Side-chain replacements in a minibinder against an Rrf2 family regulator

The target was an Rrf2 family transcriptional regulator from Propionibacteriales.

Target sequence: MQITRATDAALRVLMVLAAGPERQVTVRELAEELSVPRQHLAKVVQSLARHDWVATTRGRAGGLSITEAGRSVTAGAVVRALEGITPVVNCYVPLCPLVAAGCRLQGLLGDAQDAFLRELDSRTIADLAGSPPG

Starting binder: SSSEELRRYAERQLRSLFDRFFALAFSLASFWLRRGLMSPEEFSSYMRRTAERFERIEERALERFFS

In silico complex, binder last:
């Protein structure tokens, strides 16, 4: 798994919306606040809406707010959903120089990824937006 | 040797993973700092402790892979 700018932006959108619970916010306003290009952010919002973590009011670029599911999802779950189950390393493109060890390496890197996710966050978006971990 | 080559490759992949998760941790801590939920001293301490925890993850993964 490679944590992308899109995943980082998605978490920041959710936290900003969770921290400001009652206003609808446009993609333009969020793009300015987060310093993310509007078209990139629009794609991020589409992904969040597909997961029911944000609600939109007028197409994919209209006003948006966080849903209860978005408040209750953990940061680790968001990362997994947006990065998918894609292997941390692709042993075939580019070809891993040690192909025979590739499956073992993918397993250990998957375990390390899970450990990193646990160290970063076991709390919901709402909890993270309200306070840092201890 | 091919064993040394494998170790260097695994180390590079783990460090790349470390860097991406550390950048995410930095982004979250920056959110808390900007909102006044974390002092600059708390921010520095959190980032240092996070780096130490992530380094232990790297070390344990390499030990398991090569043990």
């Amino acid at each position: 798994m490679q944590i992308t700018r899109a995943t980082d932006a998605a978490l920041r959108v959710l936290m900003v919306l969770a921290a400001g619970p009652e206003r609808q916010v446009t993609v333009r306003e969020l793009a300015e606040e987060l310093s993310v290009p509007r078209q990139h952010l629009a794609k991020v919002v589409q992904s969040l809406a597909r997961h029911d973590w944000v609600a939109t009011t007028r197409g994919r670029a209209g006003g948006l707010s966080i849903t209860e599911a978005g408040r209750s999802v953990t940061a680790g779950a968001v990362v997994r959903a947006l990065e998918g189950i894609t292997p941390v390393v692709n042993c075939y493109v580019p070809l891993c120089p040690l192909v025979a060890a590739g499956c073992r390496l993918q397993g250990l890197l998957g375990d390390a990824q899970d450990a990193f996710l646990r160290e970063l966050d076991s709390r919901t978006i709402a909890d993270l937006a309200g306070s840092p971990p201890g | 040797s091919s064993s040394e080559e494998l170790r260097r490759y695994a180390e590079r992949q783990l460090r790349s993973l470390f860097d991406r998760f550390f950048a995410l941790a930095f982004s979250l801590a920056s959110f808390w700092l900007r909102r006044g939920l974390m002092s600059p001293e708390e921010f520095s301490s959190y980032m240092r402790r996070t780096a130490e925890r992530f380094e232990r993850i790297e070390e344990r993964a390499l030990e398991r892979f090569f043990s």

All structures and binding effects here were computed, and none was tested experimentally.

1. The first variant changed binder Arg64 to Lys in helix 2, where the arginine formed a salt bridge with target Asp111. Predicted affinity was essentially unchanged, so the starting design remained the incumbent. Lysine kept the bridge, suggesting that either positive side chain served.

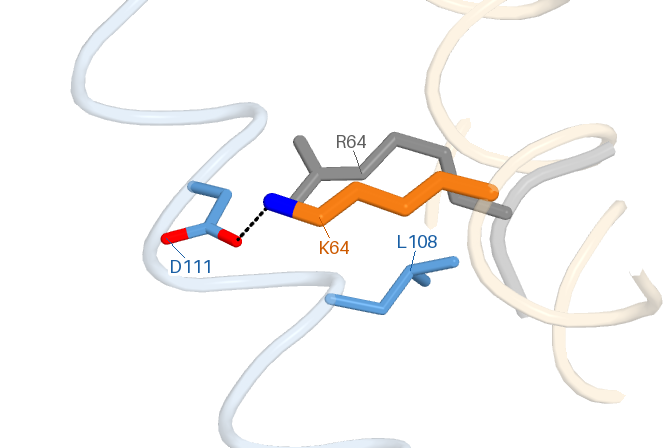
Arg64 to Lys, with the old side chain gray, the new one orange, and target Leu108 and Asp111 blue. Throughout, dashed lines are the polar contacts of just the one model drawn; only those that persist from model to model count as bonds in the text.

2. Leu37 to Val in the binder's loop came with Tyr46 to Glu in helix 2. The old residues rested on target Pro132 and Pro133, respectively. The pair was predicted to stabilize the complex and was carried forward. Both proline contacts persisted, while binder Leu24 gained target Ile3 and Asp8, binder Leu28 gained target Leu11, and binder Leu6 and Arg20 lost packing. Helix 1 may have seated better, though neither replacement could be credited alone.

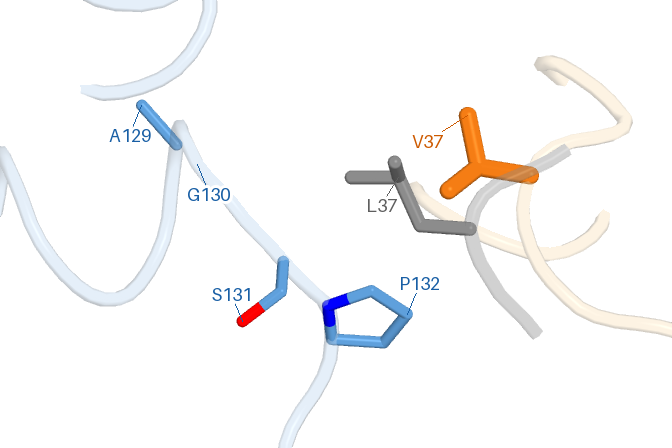
Leu37 to Val beside target Ala129 through Pro132.

3. Binder Arg35 to Glu altered a helix 1 residue that formed a salt bridge with target Glu33. This variant was less likely to bind, by the model. Two negative charges now sat close together, and the switch from attraction to repulsion probably outweighed a new hydrogen bond from binder Ser27 to target Arg12.

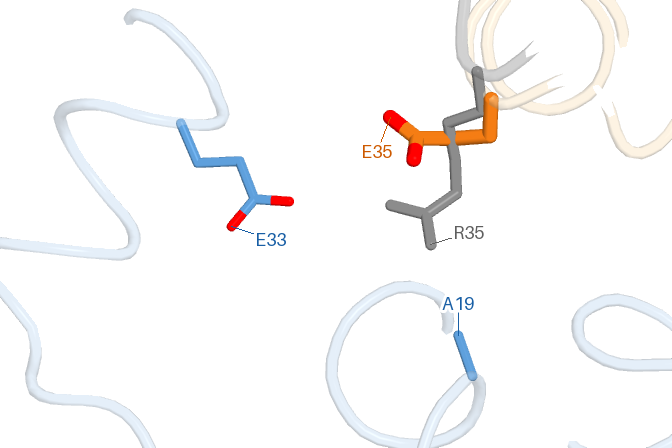
Arg35 to Glu with target Ala19 and Glu33.

4. Binder Phe31 to Leu replaced a helix 1 ring lying against target Met15 and Val16. Predicted affinity increased, making this the incumbent. Leucine held both contacts and added target Arg12, so a smaller, branched hydrophobe apparently fitted this helical surface better.

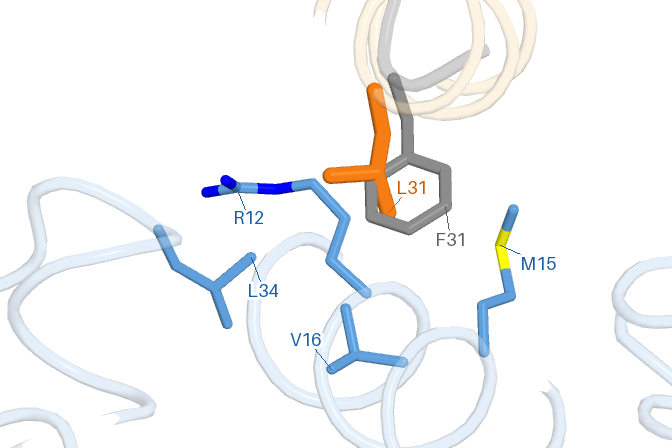
Phe31 to Leu with target Arg12, Met15, Val16 and Leu34.

5. Binder Tyr9 to Met in helix 1 was paired with Glu42 to Asp in helix 2. The tyrosine touched target Leu105, and the glutamate grazed target Pro132. Predicted affinity held level, and the incumbent stayed. Methionine preserved the leucine contact, while aspartate had no lasting partner, probably giving up little.

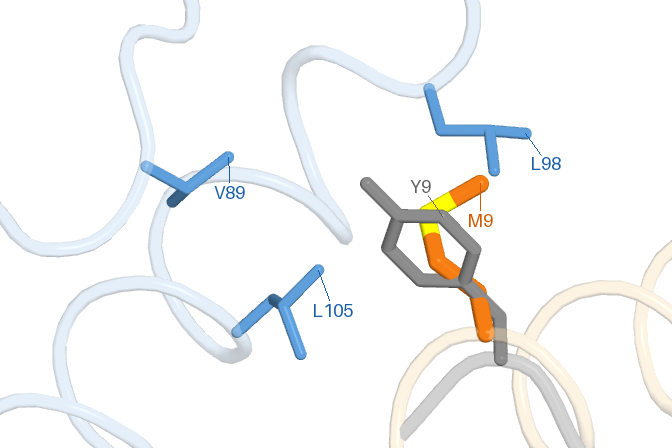
Tyr9 to Met with target Val89, Leu98 and Leu105.

6. This variant combined binder Leu17 to Ile, Phe18 to Tyr, Phe21 to Trp and Glu46 to Asp. The first three, in helix 1, shared target Phe116, with Phe21 also reaching target Ile3, Leu117 and Leu120; the glutamate touched target Pro133. Predicted affinity decreased sharply. Isoleucine picked up target Val88 and Leu109, and tryptophan target Val79, but both lost target Gln113. Tyrosine kept its contact, and aspartate lost the proline. The hydrophobic cluster may have been sensitive to shape.

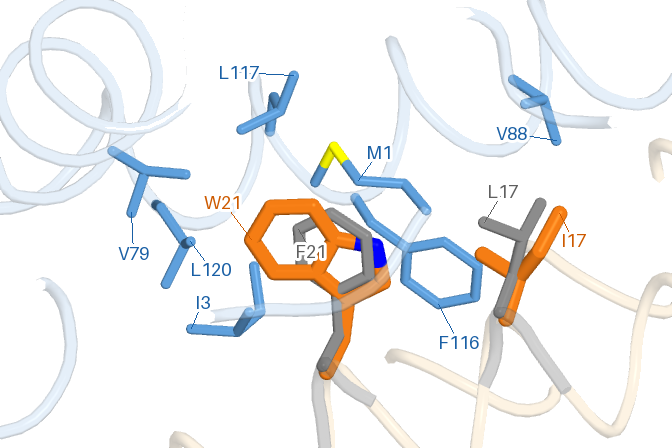
Phe21 to Trp and Leu17 to Ile among target Ile3, Val79, Val88, Phe116 and Leu120.

7. Binder helix 1 received Leu6 to Ile, Leu17 to Tyr, Ser27 to Thr and Leu31 to Val. On the target, the originals respectively contacted Ala101; Gln113 and Phe116; Asp8; and Arg12, Met15 and Val16. By the model, the variant was far less likely to bind. It could not be placed reliably on the target, so no contacts explained the result. Beta-branched residues (Ile, Thr, Val) suit helices relatively poorly, which may have contributed.

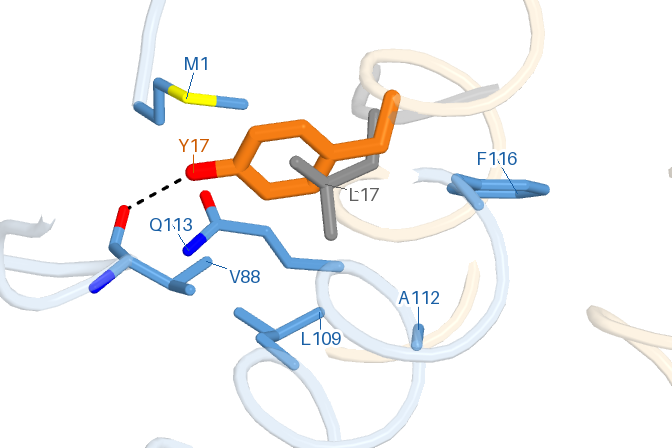
Leu17 to Tyr with target Leu109, Ala112, Gln113 and Phe116.

8. Binder Arg53 to Ala and Phe54 to Met changed neighbors in helix 2. The arginine formed a salt bridge with target Glu119, and the ring lay against target Phe116 and Glu119. Together they were predicted to destabilize the complex greatly. Alanine still touched the glutamate without pairing charges, and methionine retained only Phe116. Losing the bridge, the aromatic packing or both was the likely cause.

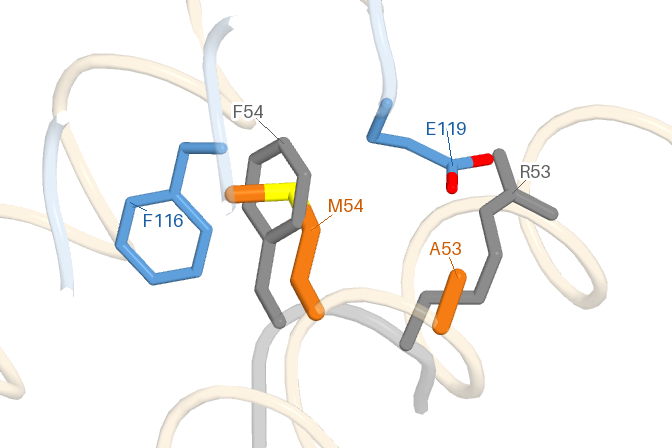
Phe54 to Met and Arg53 to Ala beside target Phe116 and Glu119.

9. Binder Arg35 to Ser and Glu42 to Leu replaced the partner of target Glu33 and a marginal neighbor of target Pro132. Predicted affinity decreased. Neither new residue held a stable contact, and binder Trp32 lost target Ala19. As in variant 3, the missing salt bridge seemed the likeliest reason.

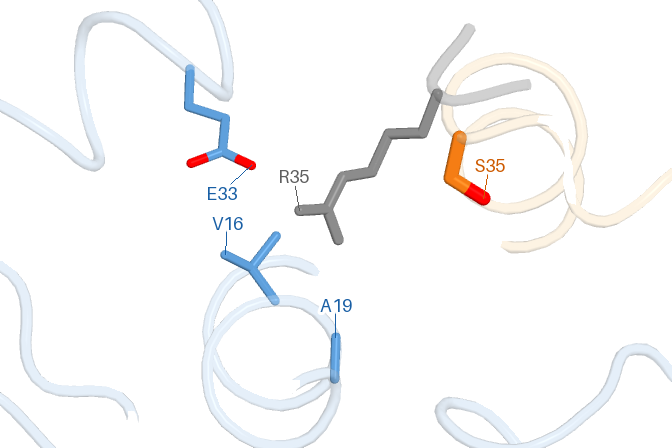
Arg35 to Ser with target Val16, Ala19 and Glu33.

10. Binder Arg64 to Lys recurred, now in an incumbent whose arginine only brushed target Arg104 and Asp111. The variant was about equally likely to bind, by the model, and was not kept. Lysine found no consistent partner, suggesting that this position contributed little here.

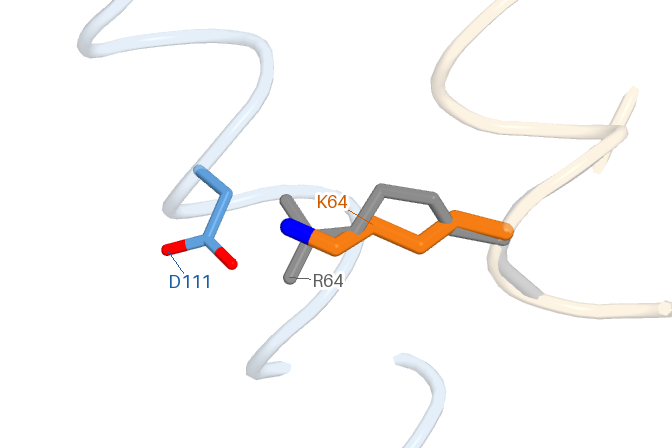
Arg64 to Lys near target Asp111.

11. Binder Trp32 to Met in helix 1 accompanied Arg49 to Gln in helix 2. Tryptophan touched target Met15 and Ala19 and hydrogen-bonded to the backbone of target Leu128; arginine skimmed target Gly134. A large decrease in predicted affinity followed. Glutamine made no stable contact, and methionine met target Met15 and Leu128 without the hydrogen bond. Its side chain has no donor, which plausibly explained much of the loss.

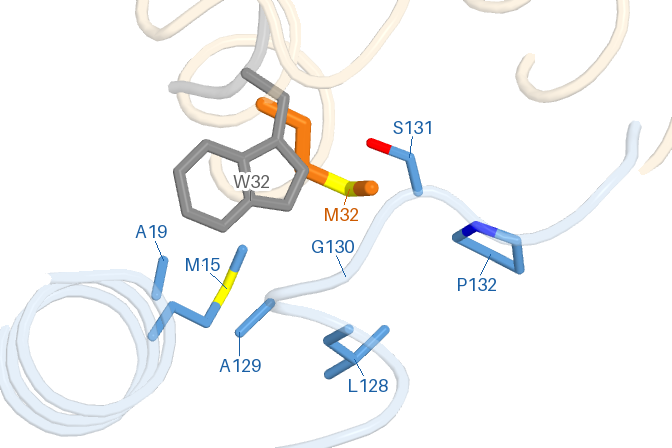
Trp32 to Met with target Met15, Ala19 and Leu128.

12. The binder replacements were Leu17 to Met, Ser27 to Ala, Glu42 to Asp and Arg64 to Tyr. Leucine contacted target Gln113 and Phe116, serine hydrogen-bonded to target Asp8, and the others were peripheral. The set was predicted to destabilize the complex severely. Methionine added target Leu109, but alanine merely grazed target Arg12, and aspartate and tyrosine lacked steady partners. The lost hydrogen bond may have mattered, as may binder Leu24 parting from target Ile3.

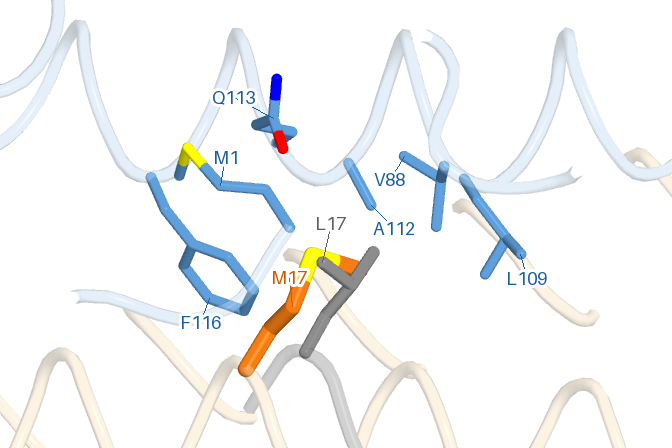
Leu17 to Met among target Leu109, Gln113 and Phe116.

13. Binder Glu42 to Gln neutralized a residue in faint contact with target Pro132. Predicted affinity scarcely moved, leaving the incumbent in place. Glutamine did not engage the target consistently, so this charge appeared dispensable.

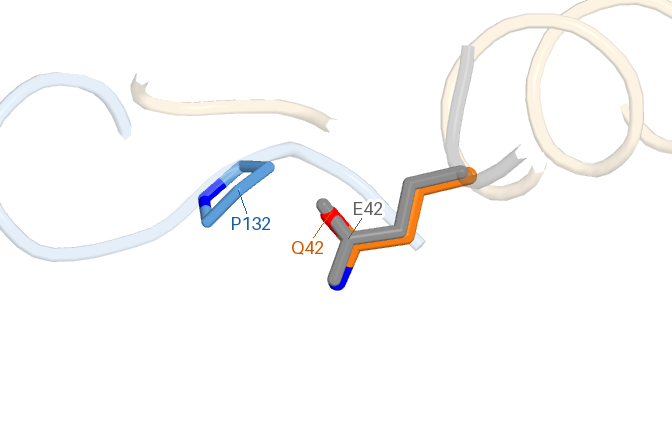
Glu42 to Gln near target Pro132.

14. Binder Ala10 to Met, Phe18 to Trp, Phe54 to Val and Phe65 to Gln came together. Alanine lightly touched target Leu105 and Leu108, and the first two rings met target Phe116. Binder Phe65 lay against target Arg104, Leu105 and Leu108, its backbone hydrogen-bonding to that arginine. Predicted affinity decreased steeply. No trustworthy bound arrangement emerged, so disruption of aromatic packing was only a plausible guess.

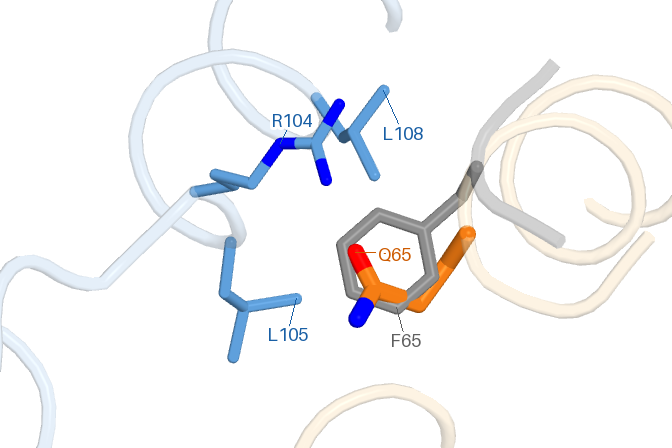
Phe65 to Gln with target Arg104, Leu105 and Leu108.

15. This variant carried binder Arg20 to Gln, Trp32 to Gln, Ala61 to Val and Phe65 to Tyr. Arginine and tryptophan hydrogen-bonded to the target backbone at Met1 and Leu128, respectively. In helix 2, alanine grazed target Leu108 and Ala112, while phenylalanine covered target Arg104, Leu105 and Leu108. The variant was more likely to bind, by the model, and became the incumbent. Both glutamines preserved the backbone bonds, and Gln20 added one to target Ile3. Valine settled against target Leu108, Asp111 and Ala112. Tyrosine hydrogen-bonded to target Asp111 and the Gly107 backbone, and binder Phe66 gained target Arg104 and Leu108. Fuller packing and added hydrogen bonds probably helped, though no replacement was tested alone.

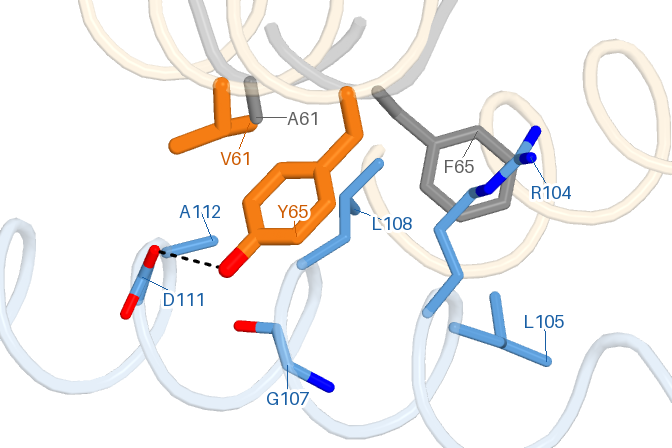
Phe65 to Tyr and Ala61 to Val with target Arg104, Gly107, Leu108, Asp111 and Ala112.

16. Binder Phe21 to Leu, Gln32 to Met, Phe54 to Tyr and Phe66 to Trp were combined. On the target, the originals respectively contacted Met1, Ile3, Phe116, Leu117 and Leu120; Met15 and the Leu128 backbone; Phe116 and Glu119; and Arg104 and Leu108. The combination was predicted to destabilize the complex strongly. Tyrosine kept its partners, but leucine lost target Leu117 and Leu120, methionine lost the hydrogen bond, and tryptophan lost target Arg104. An underfilled pocket and the missing donor were likely contributors.

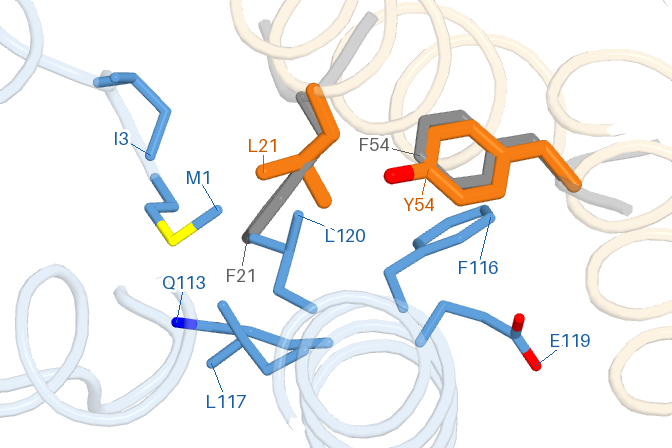
Phe21 to Leu and Phe54 to Tyr with target Ile3, Phe116, Leu117, Glu119 and Leu120.

The best design was variant 15, which was far more likely to bind than the start, by the model. It carried Arg20 to Gln, Phe31 to Leu, Trp32 to Gln, Leu37 to Val, Tyr46 to Glu, Ala61 to Val and Phe65 to Tyr.

Final binder: SSSEELRRYAERQLRSLFDQFFALAFSLASLQLRRGVMSPEEFSSEMRRTAERFERIEERVLERYFS

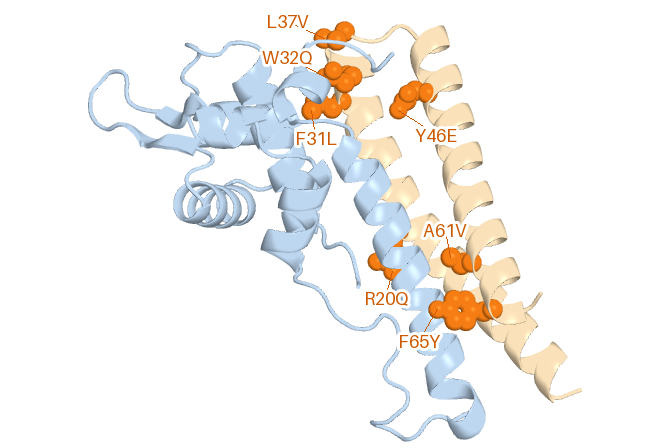
The final complex, with the target pale blue, the binder pale orange, and side chains differing from the start as orange spheres.

The predictions favored a hydrophobic core of binder Leu17, Phe18, Phe21, Phe54 and Ile57 around target Phe116. Binder Leu24, Leu28 and Leu31 extended it along the target helix bearing Leu11 and Met15, with leucine preferred over phenylalanine at 31. Binder Val61, Tyr65 and Phe66 covered target Leu108.

Around that core, the favored binder offered hydrogen-bonding side chains at 20 and 32 for exposed target backbone, and serine at 27 for target Asp8. Binder Glu46 and Arg53 complemented target Arg123 and Glu119. Arginine was also preferred at binder position 35, although its bridge to target Glu33 was not evident in the final model. Binder positions 9, 42 and 64 tolerated some variation.

The predictions argued against an acid facing target Glu33, methionine at binder position 32, and reshaping the residues around target Phe116. The last two cautions rested on combined replacements, so their individual costs remained uncertain.